The target is a SnoaL-like protein from Microbacteriaceae.

Target sequence: MEYEQVRELLLQQWTYTGGPNESKASELYHDDVVLEFPQSDEWFQGKINQQGWRERYPAKLDFQPQEIRGSGDLWVAEGLLSYDGGEPLHYVKILEFRGDKVARETLYFADSFPAPQWRQPWAAKGPRPKRQHDLPEHVMGGN

Starting minibinder sequence: NPRRRYTDAELERLIREAMPKISESRLRFLLRQYRESAWFRRKVNIAIEFGPEILALFLANYS

Predicted structure:
């Protein structure tokens, strides 16, 4: 997989997530995809199975991709997850491709928290350095 | 900026640039959704950052 191919798949998934055509958000998956959630010790077999529980999810989700990196069949997407447009938390998706579709996805979540005051003297000021392969539309720095 | 609130005038301009043939009734509906739905507002703000092509795609598939 190339960066632009992965980018387009994730933007398509983003476009349809939480909306009336939610099933289109799973088109990047193989029919036999394995979806893992290590924090809850859960895994789900198959795209139809994943679509089934997503249809019943009790909130409107938004997985906003911010950064994508990887090569070949192994990619990592980082971004923000929000429920019903609320305060976001962080996510990491590990994507394992077989050809041009995802065969396995592992998903981690992390809450946001305030920067601890005790270590402020060591923290850098200003924006993070750009990554070598960052594109402006994927680094959701906004204004 | 995903947390920014665009004014009706700013949104109308951006939406018409992305969807030049949009009907007045459709535009009014979208402006109302932007005021009333935090989820929709966040999606629109993100779509604006991605550009007019993504904004048009999202809005065309929003019911």
């Amino acid at each position: 997989m190339e960066y632009e191919q992965v980018r387009e798949l994730l933007l398509q998934q983003w476009t349809y997530t939480g909306g009336p055509n939610e099933s289109k958000a799973s088109e990047l998956y193989h029919d036999d995809v394995v979806l893992e959630f290590p924090q809850s010790d859960e895994w789900f077999q198959g795209k139809i199975n994943q679509q089934g529980w997503r249809e019943r999810y009790p909130a409107k989700l938004d997985f906003q991709p911010q950064e994508i990196r990887g090569s070949g069949d192994l990619w990592v997407a980082e971004g923000l997850l929000s429920y019903d447009g609320g305060e976001p938390l962080h996510y990491v998706k590990i994507l394992e491709f077989r050809g041009d579709k995802v065969a396995r996805e592992t998903l981690y979540f992390a809450d946001s928290f305030p920067a601890p005051q005790w270590r402020q003297p060591w923290a850098a000021k200003g924006p993070r350095p750009k990554r070598q392969h960052d594109l402006p539309e994927h680094v959701m720095g906004g204004n | 900026n995903p947390r920014r609130r665009y004014t009706d005038a700013e949104l109308e301009r951006l939406i018409r640039e992305a969807m030049p043939k949009i009907s007045e009734s459709r535009l009014r509906f979208l402006l109302r959704q932007y005021r009333e739905s935090a989820w929709f507002r966040r999606k629109v703000n993100i779509a604006i950052e991605f550009g007019p092509e993504i904004l048009a795609l999202f809005l065309a598939n929003y019911s």

All structures and binding outcomes here are computed predictions, not experimental measurements.

## Variant 1: Y62F

Swap in Y62F and the binder is predicted to bind much like the starting design, which remains the reference. In the binder's terminal loop, Y62 has no lasting target contact, and phenylalanine only grazes target P20. The hydroxyl appears to matter little.

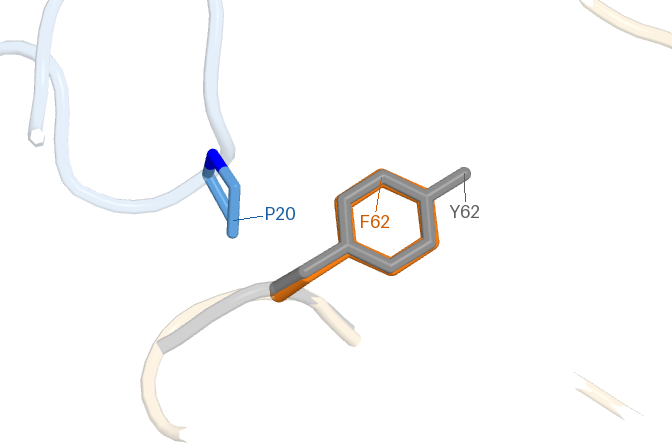
Y62F beside target P20, with the old side chain gray, the new one orange and target residues blue. These views use one predicted model apiece and draw its polar contacts as dashes; the text counts only contacts that most of the models share.

## Variant 2: L57T

With L57T, the predicted interaction is reinforced, and this variant becomes the reference. Position 57, in the binder's fourth helix, rests against target T15 before and after. A smaller, more polar side chain may suit that polar neighbor, but the contacts do not explain the gain.

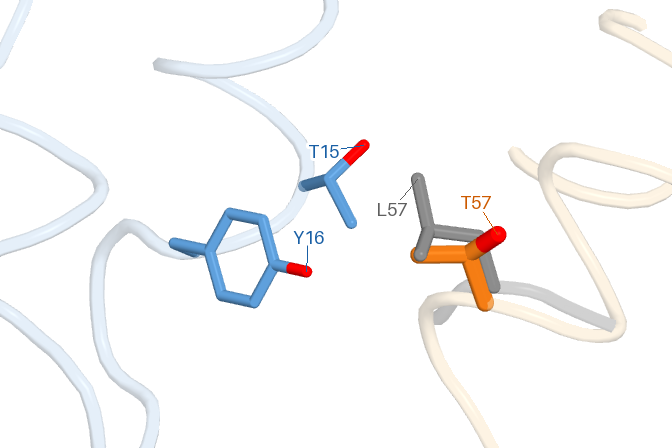
L57T with target T15 and Y16.

## Variant 3: A47S, F50I, I54V

The binder bearing A47S, F50I and I54V is expected to engage the target far less tightly than the reference. All three original residues, in helices 3 and 4, lie against target W14, and F50 also reaches L11 and P136. The variant cannot be placed reliably. Shrinking two hydrophobic side chains and adding a hydroxyl may spoil the packing around W14, though no single substitution can be blamed.

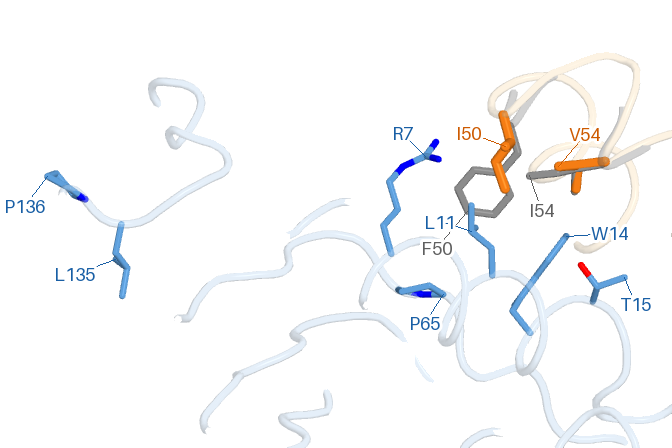
F50I and I54V near target L11, W14 and P136.

## Variant 4: W39H, K43M

Introduce W39H and K43M, and the binder ends up far weaker in the prediction, with no dependable binding geometry. In the reference's third helix, W39 lies against target G18, K60 and D84 and hydrogen bonds to the L61 backbone. Binder K43 forms a salt bridge with target D62 and hydrogen bonds to the backbone of W14 and T17. Histidine offers less surface than tryptophan, and methionine cannot make lysine's polar bonds, so either could be responsible.

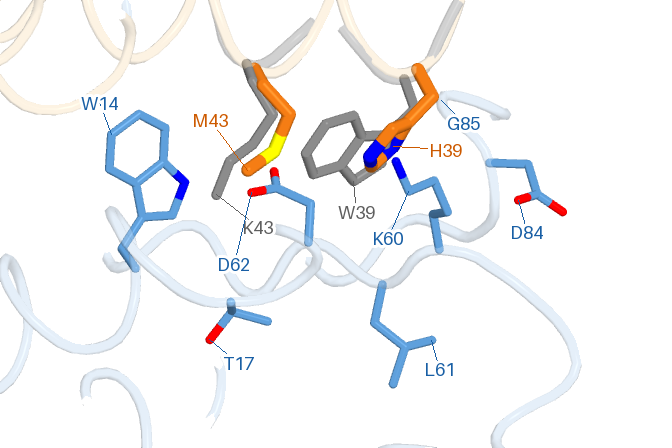
W39H and K43M overlaid on the reference pose, with target W14, T17, L61 and D62.

## Variant 5: R3I, A38E, F50L

After R3I, A38E and F50L, the modelled interaction is essentially undisturbed, and the reference stays. Binder loop residue 3 loses its salt bridge to target E87, while E38 in helix 3 touches target G85 as alanine did. L50 keeps target W14 but loses L11 and P136. These lost contacts seem dispensable, unless the substitutions offset one another.

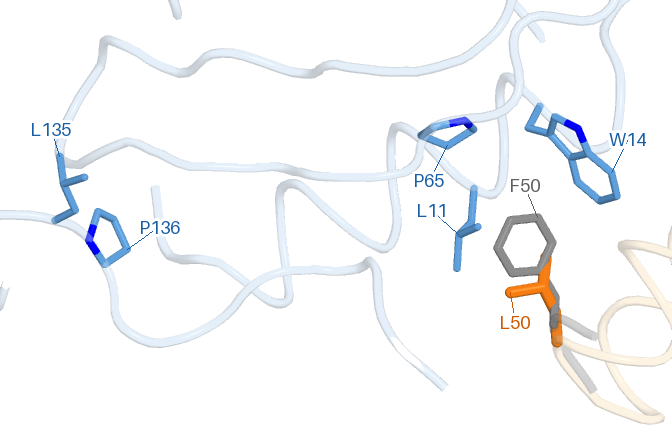
F50L near target L11, W14 and P136.

## Variant 6: K43V, I46Y

The binder carrying K43V and I46Y is predicted to hold the target much less tightly than the reference, and its position is uncertain. Valine cannot reproduce K43's salt bridge or hydrogen bonds. One helical turn along, I46 sits against target W14 and Q64, where tyrosine may be too bulky.

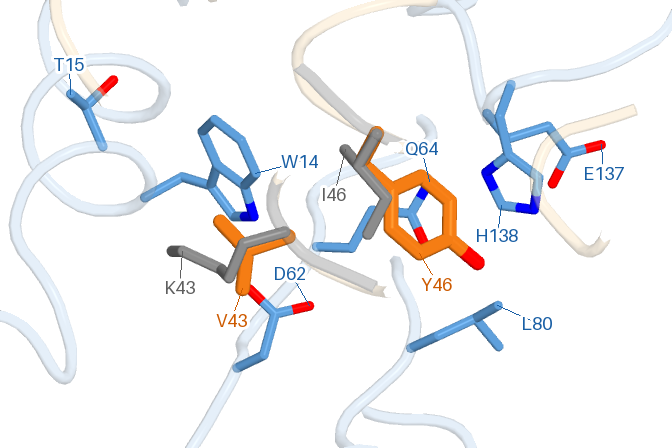
K43V and I46Y overlaid on the reference pose, with target W14, D62 and Q64.

## Variant 7: I54W

Swap in I54W and the result is a weaker predicted binder, so I54 stays. This helix 4 isoleucine leans on target W14. The larger ring may be hard to accommodate among its present neighbors, but without a trustworthy complex the cause is unclear.

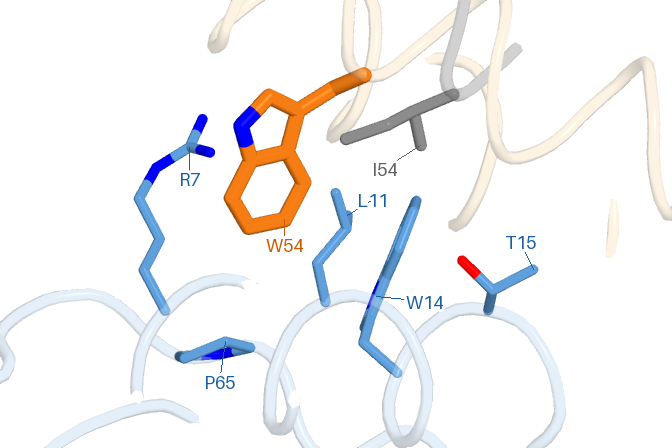
I54W near target L11, W14 and T15.

## Variant 8: W39F, K43R, F58M

Due to W39F, K43R and F58M together, the computed interaction is severely undermined, leaving no convincing pose. Phenylalanine lacks the ring NH with which W39 can bond to the target L61 backbone. Arginine keeps K43's charge but changes its reach and shape. F58, in helix 4, only skims target T15. Even conservative substitutions can be costly in combination.

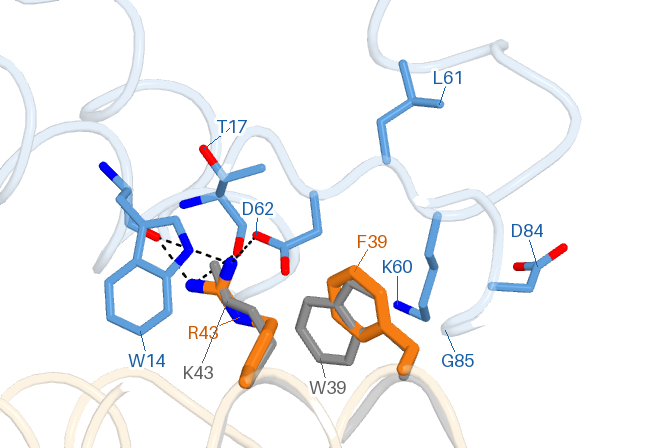
W39F and K43R near target T17, L61 and D62.

## Variant 9: I46A, F50Y

The binder bearing I46A and F50Y is predicted to engage the target more tightly than the reference, and replaces it. A46 still touches target W14 and Q64. Y50 keeps L11 and W14, exchanges P136 for P65 and M140, and hydrogen bonds to the P65 backbone, a bond phenylalanine's side chain cannot make.

Binder R42 also rearranges, giving up its salt bridge to target D62 and its bond to Q64 for backbone bonds to G85 and G86. The new hydroxyl and the room freed by alanine may both help, but neither is tested alone.

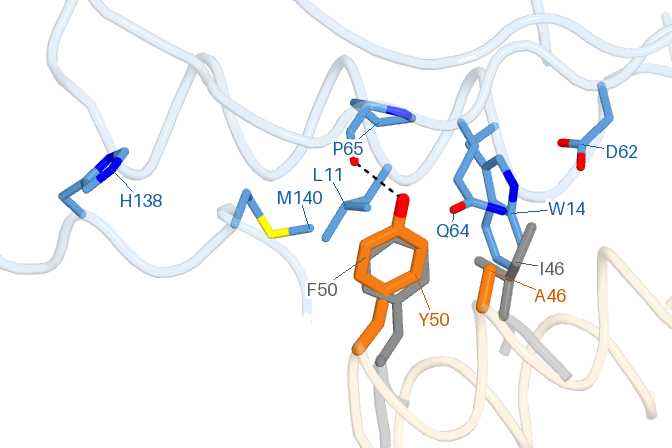
F50Y and I46A with target L11, W14, Q64 and P65.

## Variant 10: P2Q, K43R, A46I

Put in P2Q, K43R and A46I, and predicted binding becomes far weaker, with no reliable placement. P2, in the binder's opening loop, only brushes target N143. The likelier causes are arginine disturbing lysine's bonds to target W14, T17 and D62, or the restored isoleucine fitting poorly alongside Y50.

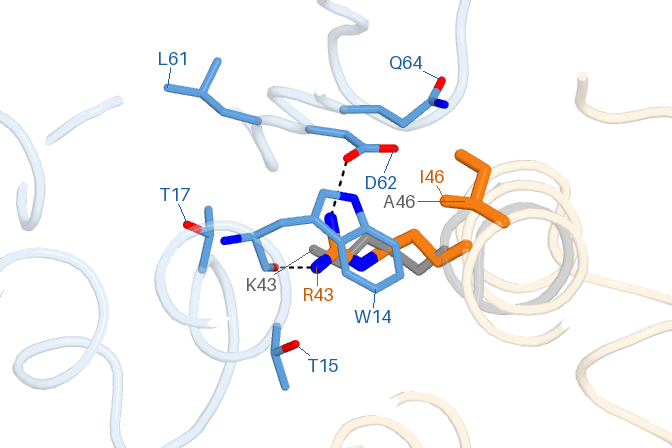
K43R and A46I near target W14, T17, D62 and Q64.

## Variant 11: K43D

With K43D alone, the modelled interaction is badly undermined, and no credible complex emerges. Aspartate would bring a negative charge near target D62 and cannot donate hydrogen bonds to the backbone carbonyls of W14 and T17. This isolates position 43 and supports the inference that lysine anchors the interface.

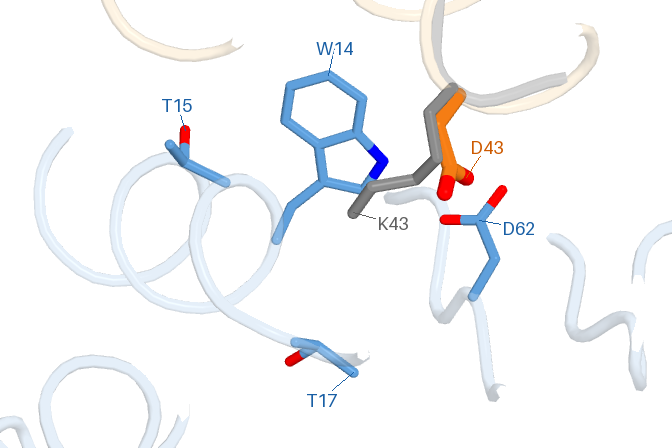
K43D overlaid on the reference pose, with target W14, T17 and D62.

## Variant 12: W39L, F58G

The binder with W39L and F58G is expected to bind far less tightly than the reference, and its pose is unresolved. Leucine lacks W39's broad face and its hydrogen bond donor for target L61. Glycine removes a ring that now rests on target W14, and may also loosen helix 4. Their effects cannot be separated.

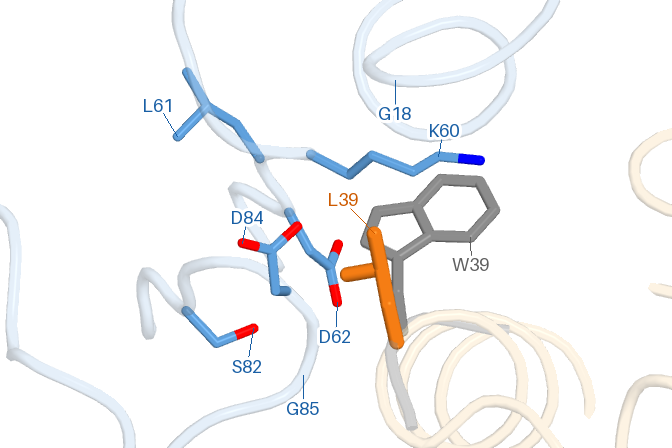
W39L overlaid on the reference pose, with target G18, K60, L61 and D84.

## Variant 13: I54W

Swap I54W into the current reference and the binder ends up stronger in the prediction, becoming the new reference. Isoleucine touched target L11 and W14, whereas tryptophan spreads along the target helix over E8, L11 and Q12. Binder R42 also gains a backbone hydrogen bond with target Q64.

The same substitution was unfavorable in variant 7, and only I46A and F50Y distinguish the two backgrounds. They plausibly adjust the fit so that the large ring finds a surface. A substitution's value can depend on its neighbors.

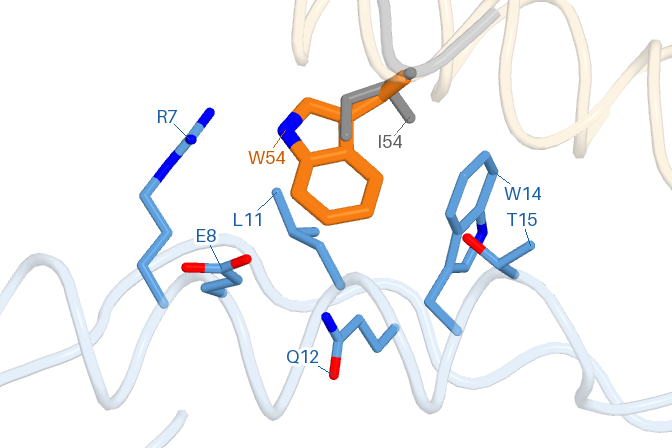
I54W with target E8, L11, Q12 and W14.

## Variant 14: W54P

Due to W54P, the predicted interaction is greatly weakened. Proline gives up target E8 and Q12, makes only glancing contact with L11 and W14, and may distort helix 4. Binder Y50 also loses a backbone hydrogen bond with target R7. A regained salt bridge from binder R3 to target E87 does not compensate.

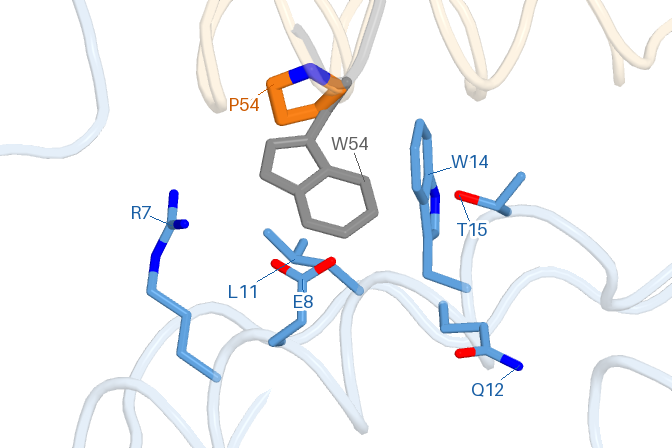
W54P near target E8, L11, Q12 and W14.

## Variant 15: W54H

The binder bearing W54H is modelled to engage the target far less tightly than the reference, so W54 stays. Histidine hydrogen bonds to target E8 and still touches L11, but loses Q12. In this background, broad coverage by a large ring seems worth more than an added polar bond.

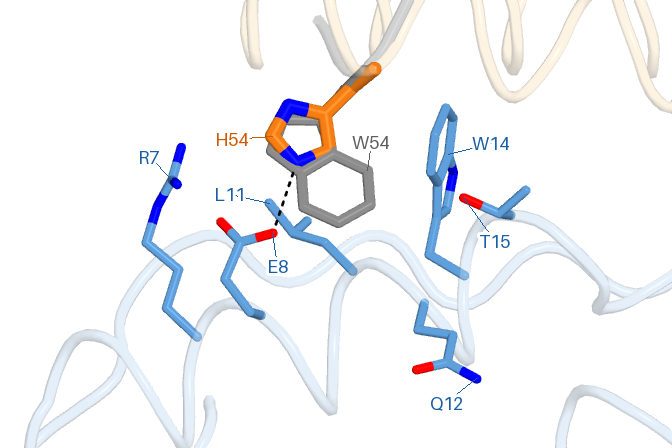
W54H with target E8, L11 and Q12.

## Variant 16: R42Q, T57K, N61S

Bring in R42Q, T57K and N61S, and the result is a stronger predicted binder and a new reference. Q42, in helix 3, keeps arginine's bonds to target Q64, G85 and G86 and adds one to S82. In helix 4, K57 settles against target T15, which threonine had come to touch only lightly, and S61 keeps the contact with target Y16. Glutamine's extra bond and lysine's longer chain are both plausible contributors.

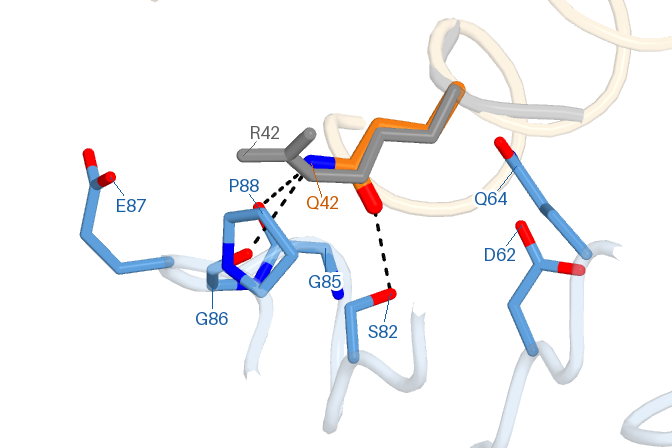
R42Q with target Q64, S82, G85 and G86.

## Variant 17: K43D, K57H

With K43D and K57H, the computed interaction is sharply undermined and the binder has no well-defined position, so the reference stands. Histidine may alter the contact with target T15, but K43D already caused a large predicted loss by itself, probably by removing lysine's bonds and opposing target D62.

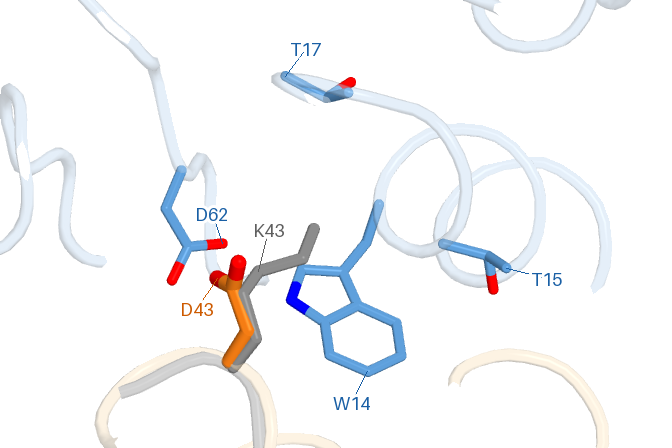
K43D overlaid on the reference pose, with target W14, T17 and D62.

## What the target wants

Variant 16 is the best design overall, with a confidently modelled interface and far better predicted binding than the start. It carries R42Q, I46A, F50Y, I54W, L57K and N61S.

Final sequence: NPRRRYTDAELERLIREAMPKISESRLRFLLRQYRESAWFRQKVNAAIEYGPEWLAKFLASYS

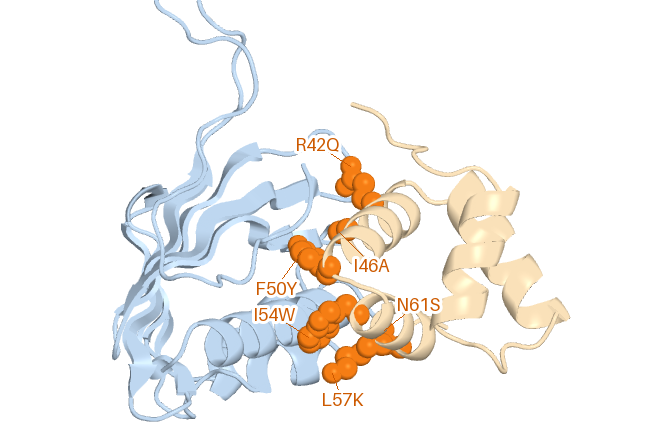
The final complex, with the target pale blue, the binder pale orange and side chains that differ from the start as orange spheres.

The predictions favor a binder whose third and fourth helices gather around target W14. Binder position 43 is best left as lysine, pairing with target D62 and bonding to the W14 and T17 backbone. Tryptophan at 39 covers target G18, K60 and D84 and bonds to L61. Every variant replacing either residue fares much worse, though only K43D is tested alone.

The models also favor alanine at 46 together with tyrosine at 50, which bonds to the target P65 backbone. With that pair in place, tryptophan at 54 covers target E8, L11 and Q12. Glutamine at 42, bonding to target S82 and the G85–G86 loop, is favored in combination with lysine at 57 and serine at 61. Binder positions 3, 38 and 62 appear more forgiving.

The predictions argue against a negative charge at 43, proline or histidine at 54, and, more tentatively, smaller side chains at 39 or stripping away the hydrophobic contacts around target W14.